A minibinder against a bacterial glutaredoxin domain-containing protein

The surface that the binder covered was made largely of loops, bordered by part of a helix and the ends of strands. It belonged to a bacterial glutaredoxin domain-containing protein, and the binder was a helical miniprotein of 67 residues.

The target sequence was: MTLDWIYHRNGCVTCARAQDFLTRKKVKAATVVDAKKTRIGPDEAVAMARKFDEIYASKGTKLVHLNLKKENVDDDELKKLIIGPSGNLRAPTLQVGKVLLVGFNEESYSKILK

The starting binder was: DDELKALMKDPGFRREVRRRFVESLRENGLEAAAKEVEQGPISEDIMDNMLEFAEENPEEFLAIANR

Predicted complex (target, then binder):
């Protein structure tokens, strides 16, 4: 299977875990963007996220699932989920059809990347 | 969050995050990155990665701050 787009940061543990999953499941990416070379700030990240039907955002052991077609999520709440401490879009972030995966979570990756 | 960002200004807390980050990088097969963080000066990129690592493990690092 081929996913549409990855935002990847070298030297990132979460990105390494995500890449290990993709390798084990033989998932390829059509586009890979280096987060160190291409900064995606908060306004651009929100605009990107709004193009998707669903977002799975994971941090630590927690997973948040948003359906943007059914829920009214303001920009500040969305930024809390998708923006990292550098002020840029979190890595890894995967675009898979109409689903956005932010961070790494085995359950959400297994569900979406079957 | 703002709490973890403020804690990163404390040298003791920063040393513990750095130590755990290096350990985690090695556990995930990122030896070259681990050596860079362990041996080199802490660049802005490395500091950002350390803070992201702490925020991805908030249960661990907020517990350390409360000891």
């Amino acid at each position: 299977m081929t996913l549409d787009w990855i935002y990847h940061r070298n030297g990132c543990v979460t990105c390494a875990r995500a890449q290990d999953f993709l390798t084990r499941k033989k998932v390829k990416a059509a586009t890979v963007v280096d987060a160190k070379k291409t900064r995606i700030g908060p306004d651009e990240a929100v605009a990107m996220a709004r193009k998707f039907d669903e977002i799975y955002a994971s941090k630590g052991t927690k997973l948040v699932h948003l359906n943007l077609k059914k829920e009214n999520v303001d920009d500040d709440e969305l930024k809390k989920l998708i923006i990292g401490p550098s002020g840029n879009l979190r890595a890894p972030t995967l675009q898979v059809g109409k689903v956005l995966l932010v961070g790494f979570n085995e359950e959400s990756y297994s569900k979406i990347l079957k | 969050d703002d709490e973890l960002k403020a804690l990163m200004k404390d040298p003791g807390f920063r040393r513990e995050v750095r130590r755990r980050f290096v350990e985690s990088l090695r556990e995930n097969g990122l030896e070259a990155a681990a050596k860079e963080v362990e041996q080199g000066p802490i660049s802005e990129d490395i500091m950002d990665n350390m803070l992201e690592f702490a925020e991805e493990n908030p249960e661990e690092f907020l517990a350390i701050a409360n000891r």

Each design made one replacement in the parent sequence, meaning the best binder up to that point, and was compared with it. All the structures and outcomes here were predicted by computation, and none was measured.

The first design changed the binder's serine 24 to tyrosine, and computed binding went down sharply. The serine, in the second helix, had only grazed the target's Val13. With tyrosine there was no reliable placement of the binder, so no new contacts could be read. The ring may have been too large for the space.

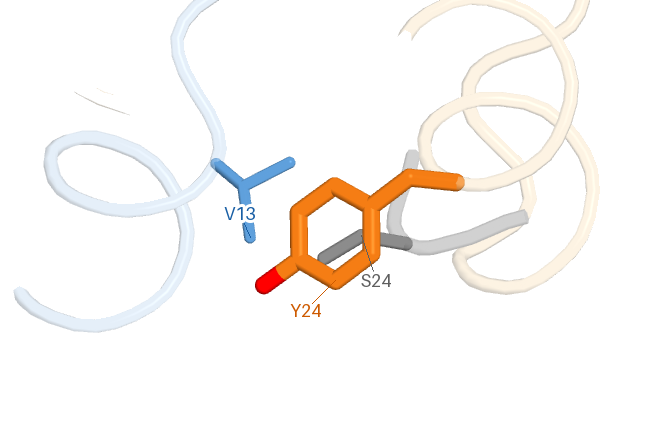
Serine 24 to tyrosine beside the target's Val13, with the old side chain gray, the new one orange and target residues blue, as in all the close-ups. In every panel, a dashed line is a polar contact in that particular model; the text goes by what most predictions agree on, which may be fewer bonds.

Changing lysine 5 to arginine, in the binder's first helix, left computed binding about level. The lysine had brushed the target's Pro85, and the arginine brushed Gly84 and Pro85. One long, positive side chain had replaced another at a glancing contact, and the parent sequence was kept.

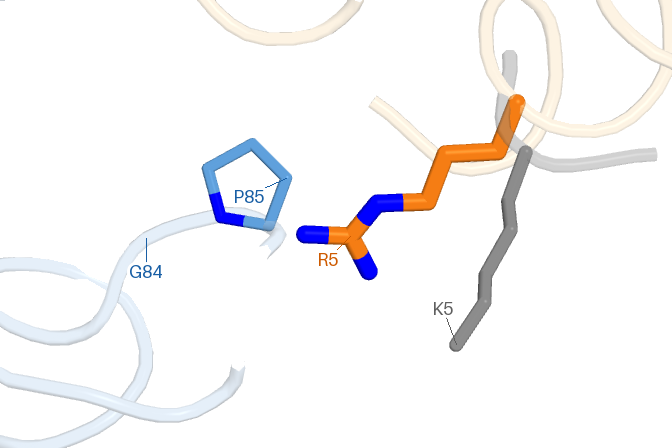
Lysine 5 to arginine, with the target's Gly84 and Pro85.

Glutamate 52 to leucine, in the binder's fourth helix, was inferior by the score. The glutamate had rested against the target's Pro85 and formed a salt bridge with its Arg9. Leucine preserved the packing but had no charge to offer the arginine, which probably explained the loss.

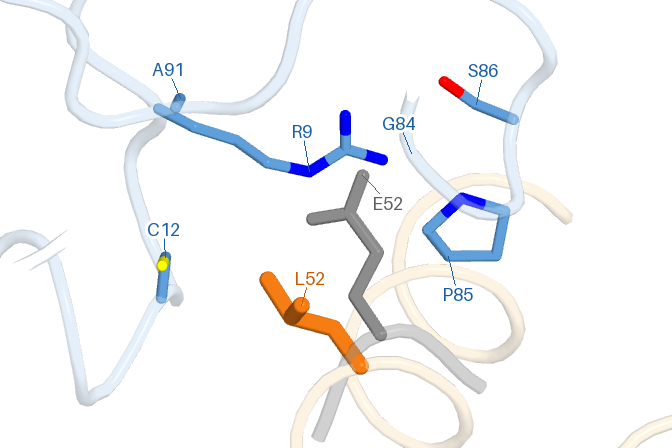
Glutamate 52 to leucine, with target residues including Arg9, Pro85 and Ser86.

With aspartate in place of glutamate 55, further along that helix, computed binding went up. The glutamate had packed against the target's Pro85. Aspartate, shorter by a methylene group, did so too, while also lying against the target's Lys59 and forming a salt bridge with it. Elsewhere, the binder's Lys5 gained a hydrogen bond to the backbone of Pro85, its Glu52 gained one to Ser86, and its Pro58 settled against Lys59. The shorter acid seemed to place its charge better and allow a closer fit nearby. This design became the parent sequence.

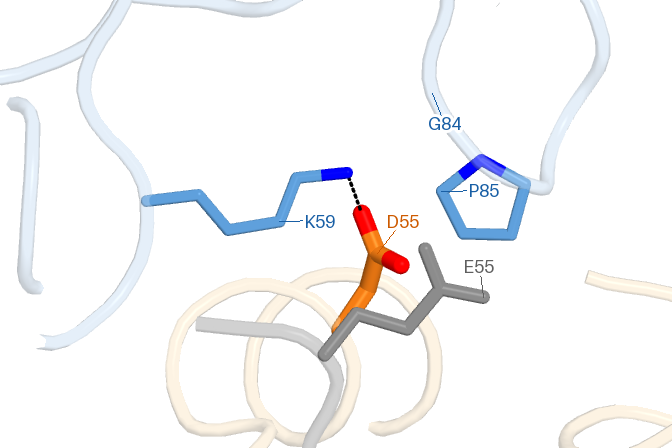
Glutamate 55 to aspartate, with the target's Lys59, Gly84 and Pro85.

Replacing aspartate 45 with leucine, also in the fourth helix, sent computed binding down. The aspartate had both packed against the target's Lys36 and paired with its charge. Leucine made only faint contact with Lys36 and Arg9, so a salt bridge had apparently been given up for very little packing.

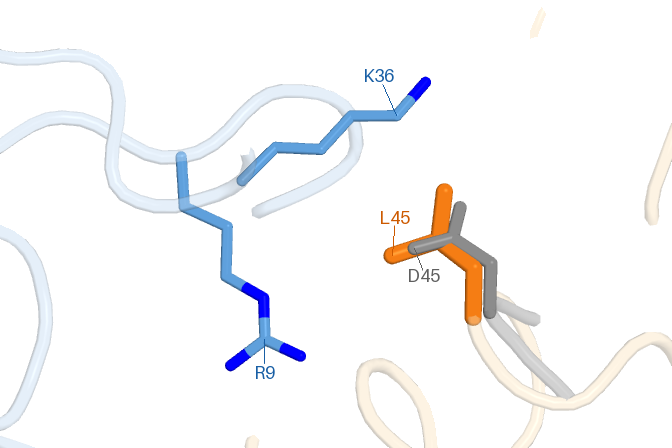
Aspartate 45 to leucine, with the target's Arg9 and Lys36.

Next came leucine 30 to glutamate, in a binder loop, and it was inferior by the score. Both side chains lay against the target's Ala16. The design even gained a salt bridge from the binder's Asp45 to Arg9 and a hydrogen bond from its Asn49 to the backbone of Gly11. Those gains did not account for the decline, but the cost of putting a charge against alanine's nonpolar methyl group may have.

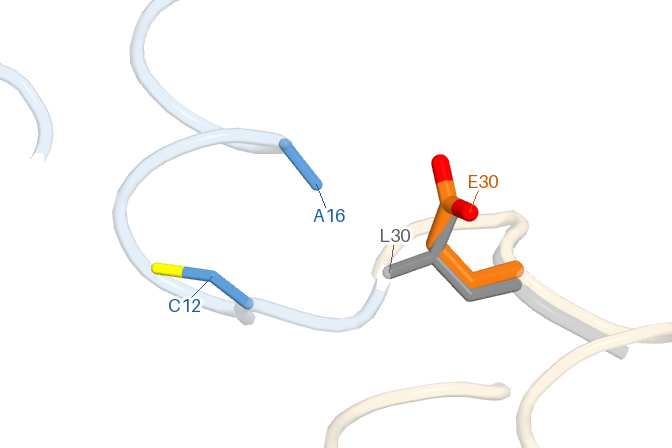
Leucine 30 to glutamate, with the target's Cys12 and Ala16.

When glutamate 56 in the binder's fourth helix became proline, computed binding fell steeply. The glutamate had made a backbone-to-backbone hydrogen bond with the target's Gly60 and a salt bridge with its Arg90. Proline held no lasting contact, and the binder shifted. Its Asn49 gained a hydrogen bond to the backbone of Gly11, but its Glu52, Phe53 and Pro58 lost their contacts with Ser86, Val13 and Lys59, respectively. Proline lacks both a charge and a backbone amide hydrogen, and it strains helices, all of which could have contributed.

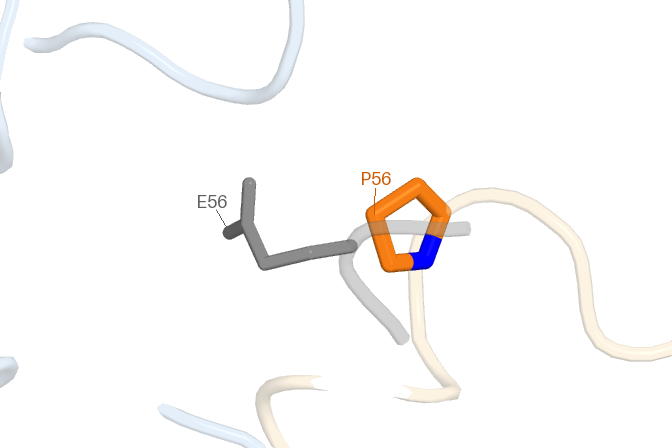
Glutamate 56 to proline, with the old binder laid onto the new pose and no target residue near enough to draw.

The design with serine 24 changed to phenylalanine was far inferior by the score. In this parent sequence the serine packed against the target's Val13, and phenylalanine did the same. However, the binder's Phe21 and Leu25 came away from that valine, and its Lys5 lost the hydrogen bond to Pro85. New packing by the binder's Asn28 and Leu30 on Val13, and by its Glu44 on Arg39, did not compensate. The ring appeared to displace its neighbours, consistent with the tyrosine result.

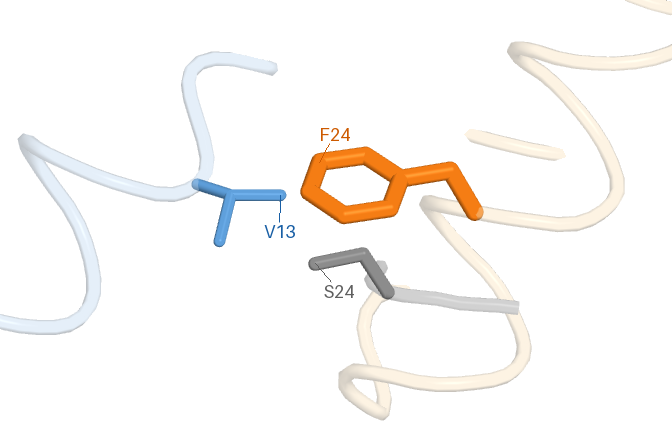
Serine 24 to phenylalanine, with the target's Val13.

Serine 24 to alanine made no real difference to computed binding. Alanine sat against the target's Val13 just as serine had. Taken with the aromatic replacements, this suggested that small size mattered here and the hydroxyl group did not. Serine stayed in the parent sequence.

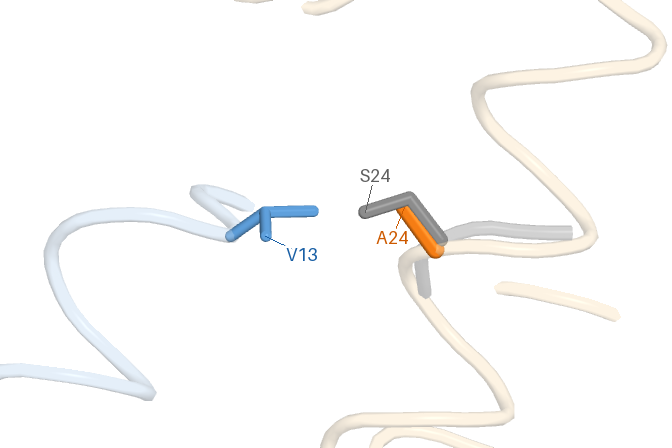
Serine 24 to alanine, with the target's Val13.

Lengthening aspartate 48 to glutamate, in the binder's fourth helix, proved superior by the score. The aspartate had touched the target's Ser86 in the starting binder but had no stable contact in the current parent. Glutamate packed against Ser86 and reached the target's Arg39 to form a salt bridge. The extra methylene group probably brought the charge within range. This design became the parent sequence, carrying both Asp55 and Glu48.

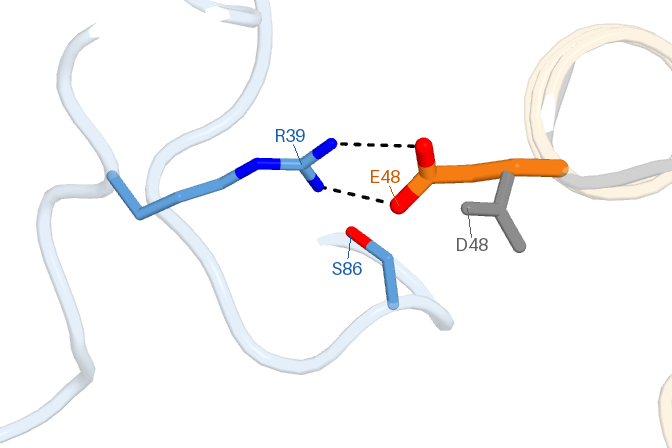
Aspartate 48 to glutamate, with the target's Arg39 and Ser86.

Computed binding held steady when glutamate 23, in the binder's second helix, was changed to lysine. Neither residue kept up a contact with the target, which was presumably why even a reversal of charge had so little effect. The replacement was not retained.

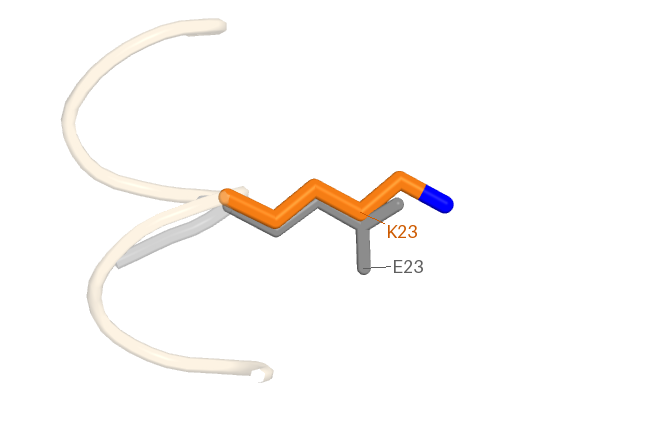
Glutamate 23 to lysine, with no target residue near enough to draw.

Phenylalanine 53 to leucine, in the binder's fourth helix, brought computed binding down a long way. The ring had packed against the target's Val13, whereas leucine made no persistent contact. The binder's Glu52 also lost its hydrogen bonds to Ser86, and its Asp55 stopped packing against Lys59, although its Asn49 gained packing and a hydrogen bond at Gly11. Being hydrophobic was evidently not enough, and the ring's reach may have helped seat the whole helix.

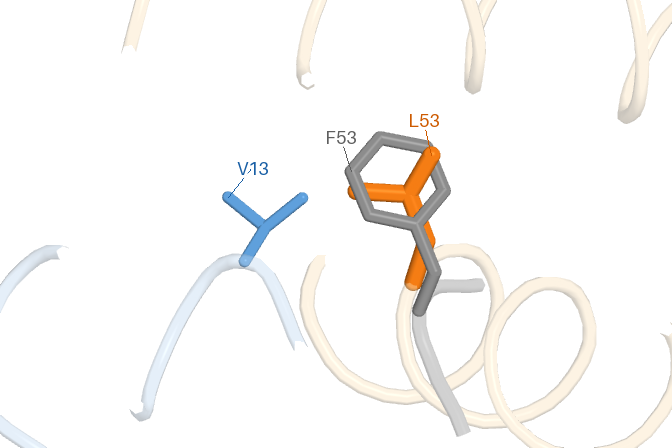
Phenylalanine 53 to leucine, with the target's Val13.

Lysine 5 to valine came out about even with the parent sequence and was set aside. The binder's lysine had by then been hydrogen bonding to the backbone of the target's Pro85, which valine only skimmed. Since arginine had also made little difference, this position and its hydrogen bond seemed to contribute little.

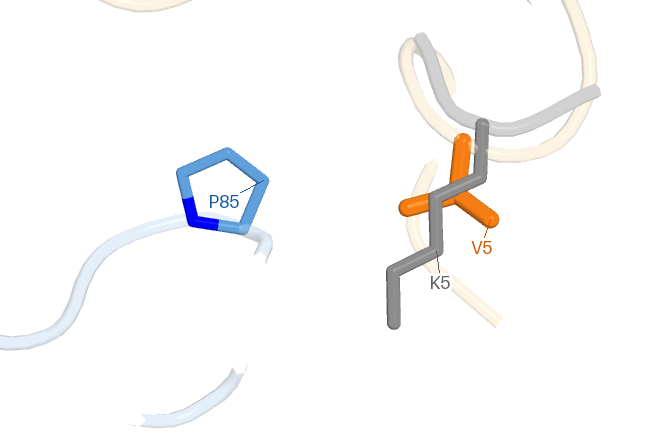
Lysine 5 to valine, with the target's Pro85.

Putting serine in place of glutamate 56 lowered computed binding. Serine kept the backbone hydrogen bond with the target's Gly60 but lost the salt bridge to Arg90, and the binder's Glu52 lost its hydrogen bond to the backbone of Ser86. The decline was smaller than with proline, suggesting that the backbone and the negative charge each played a part.

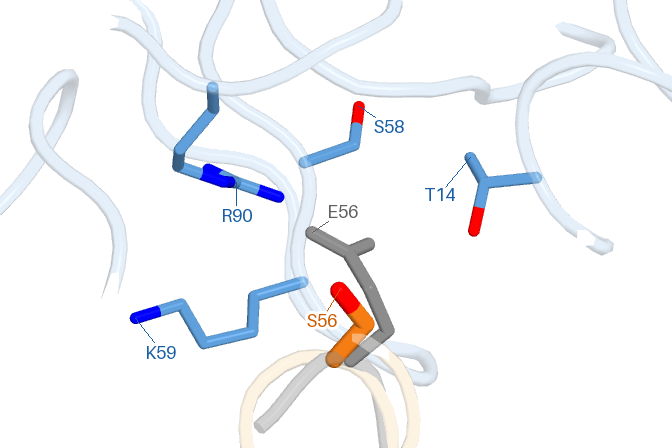
Glutamate 56 to serine, with the target's Thr14, Ser58, Lys59 and Arg90.

Serine 24 to alanine was tried again, now in the parent sequence containing Glu48, and computed binding was essentially unchanged. Either small side chain packed against the target's Val13, as before, and serine was again kept.

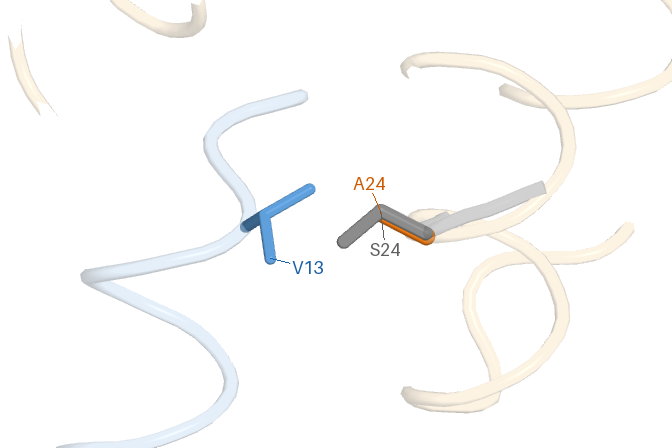
Serine 24 to alanine in the Glu48 binder, with the target's Val13.

Changing alanine 32 to glutamate, in the binder's third helix, gave much the same score as the parent sequence. The position had no regular contact with the target before or after, so the added charge apparently found nothing to pair with. It was not carried forward.

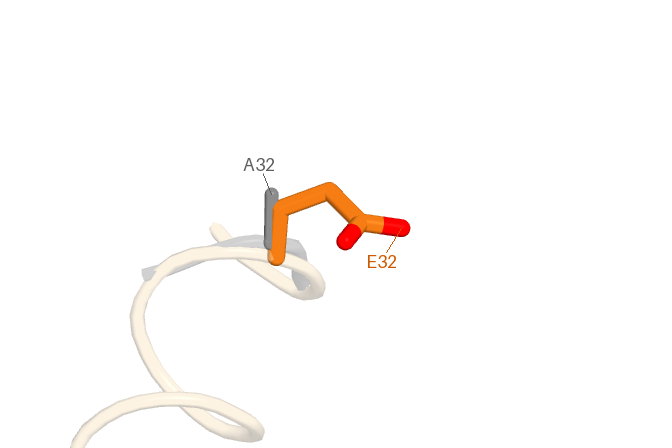
Alanine 32 to glutamate, with no target residue near enough to draw.

Shortening glutamate 56 to aspartate neither raised nor lowered computed binding appreciably. Aspartate preserved the backbone hydrogen bond with the target's Gly60 and the salt bridge with Arg90, and it added a hydrogen bond to Thr14 that brought no clear benefit. Either acid seemed able to do the job, and glutamate remained.

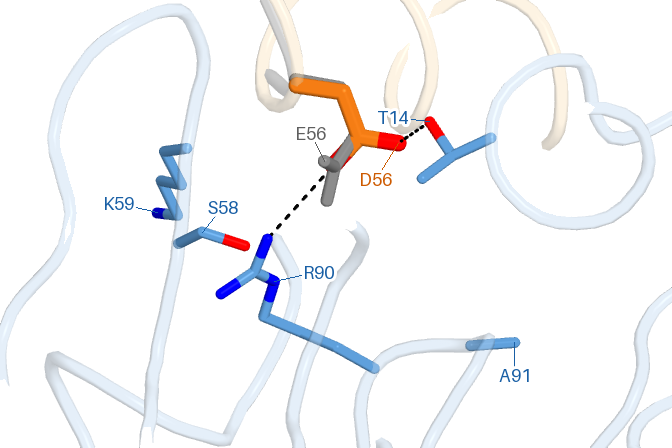
Glutamate 56 to aspartate, with target residues including Thr14, Lys59 and Arg90.

Replacing asparagine 49 with leucine, in the binder's fourth helix, sent computed binding up. The asparagine had hydrogen bonded to the target's Arg9, while leucine packed against Arg9 and Gly11. The binder's Asp45 and Glu52 both gained salt bridges with that arginine, although Glu52 lost its hydrogen bond to the backbone of Ser86. Arginine has a nonpolar stem, and leucine may have supported it while leaving the charged tip to the neighbouring acids. This design became the parent sequence.

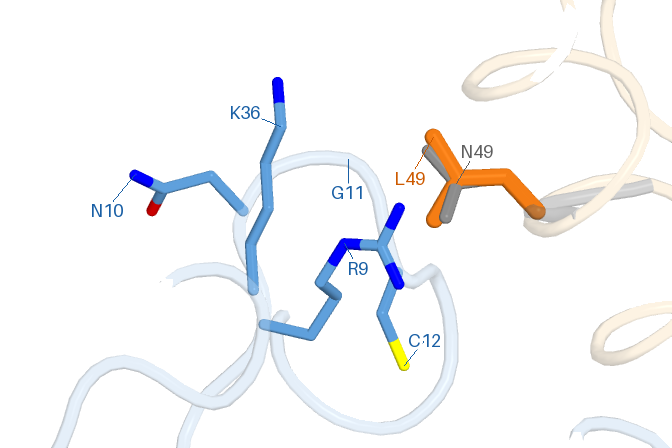
Asparagine 49 to leucine, with target residues including Arg9, Gly11 and Lys36.

Glutamate 56 to tryptophan was markedly inferior by the score. The glutamate had been bonded to the target's Gly60 and Arg90, but the tryptophan design could not be placed with confidence, leaving its contacts unknown. Losing the charge and adding a bulky ring may both have hurt.

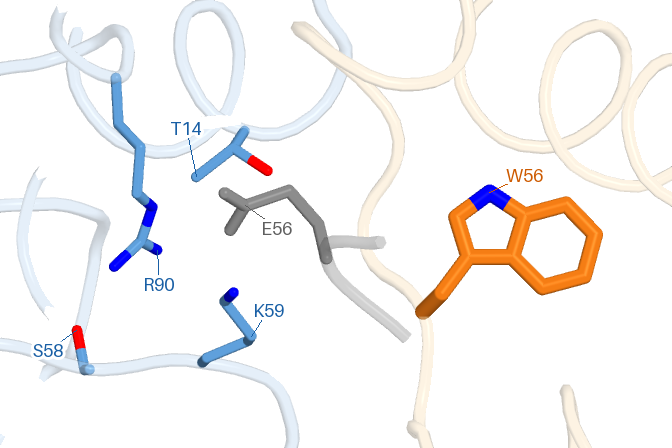
Glutamate 56 to tryptophan, with the variant laid onto the earlier design's pose and the target's Thr14, Ser58, Lys59 and Arg90 drawn.

The best design overall combined glutamate 55 to aspartate, aspartate 48 to glutamate and asparagine 49 to leucine, all in the fourth helix. Its computed binding was far above that of the starting binder, and its interface was predicted with confidence.

Its sequence was: DDELKALMKDPGFRREVRRRFVESLRENGLEAAAKEVEQGPISEDIMELMLEFADENPEEFLAIANR

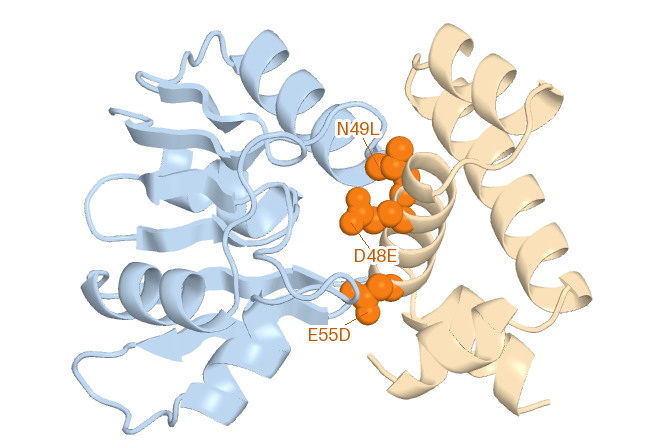
The whole final complex, with the target pale blue, the binder pale orange and the side chains that differ from the start shown as orange spheres.

Above all, the predictions favored a row of acids along the binder's fourth helix, facing the target's positive charges. In the final model, Asp45 paired with the target's Arg9 and Lys36, Glu48 with Arg9 and Arg39, Glu52 with Arg9, Asp55 with Lys59, and Glu56 with Arg90. Length mattered, with the longer acid preferred at binder position 48, the shorter at 55, and either at 56, where the backbone also bonded to the target's Gly60.

They also favored well-fitted nonpolar contacts. The binder's Phe53 met the target's Val13 along with Phe21, Leu25 and a small residue, serine or alanine, at position 24. Leucine suited position 30, against the target's Ala16, and position 49, against Arg9 and Gly11. The binder's Leu51 on Pro85, Pro58 on Lys59, and Glu59 on Gly60 and Thr61 completed the interface, though they were never varied. Binder positions 5, 23 and 32 tolerated the replacements tried.

What the predictions advised against was removing the acid at binder position 45, 52 or 56, especially with proline or tryptophan at 56, along with an aromatic ring at 24, a negative charge at 30, or shrinking the phenylalanine at 53 to leucine.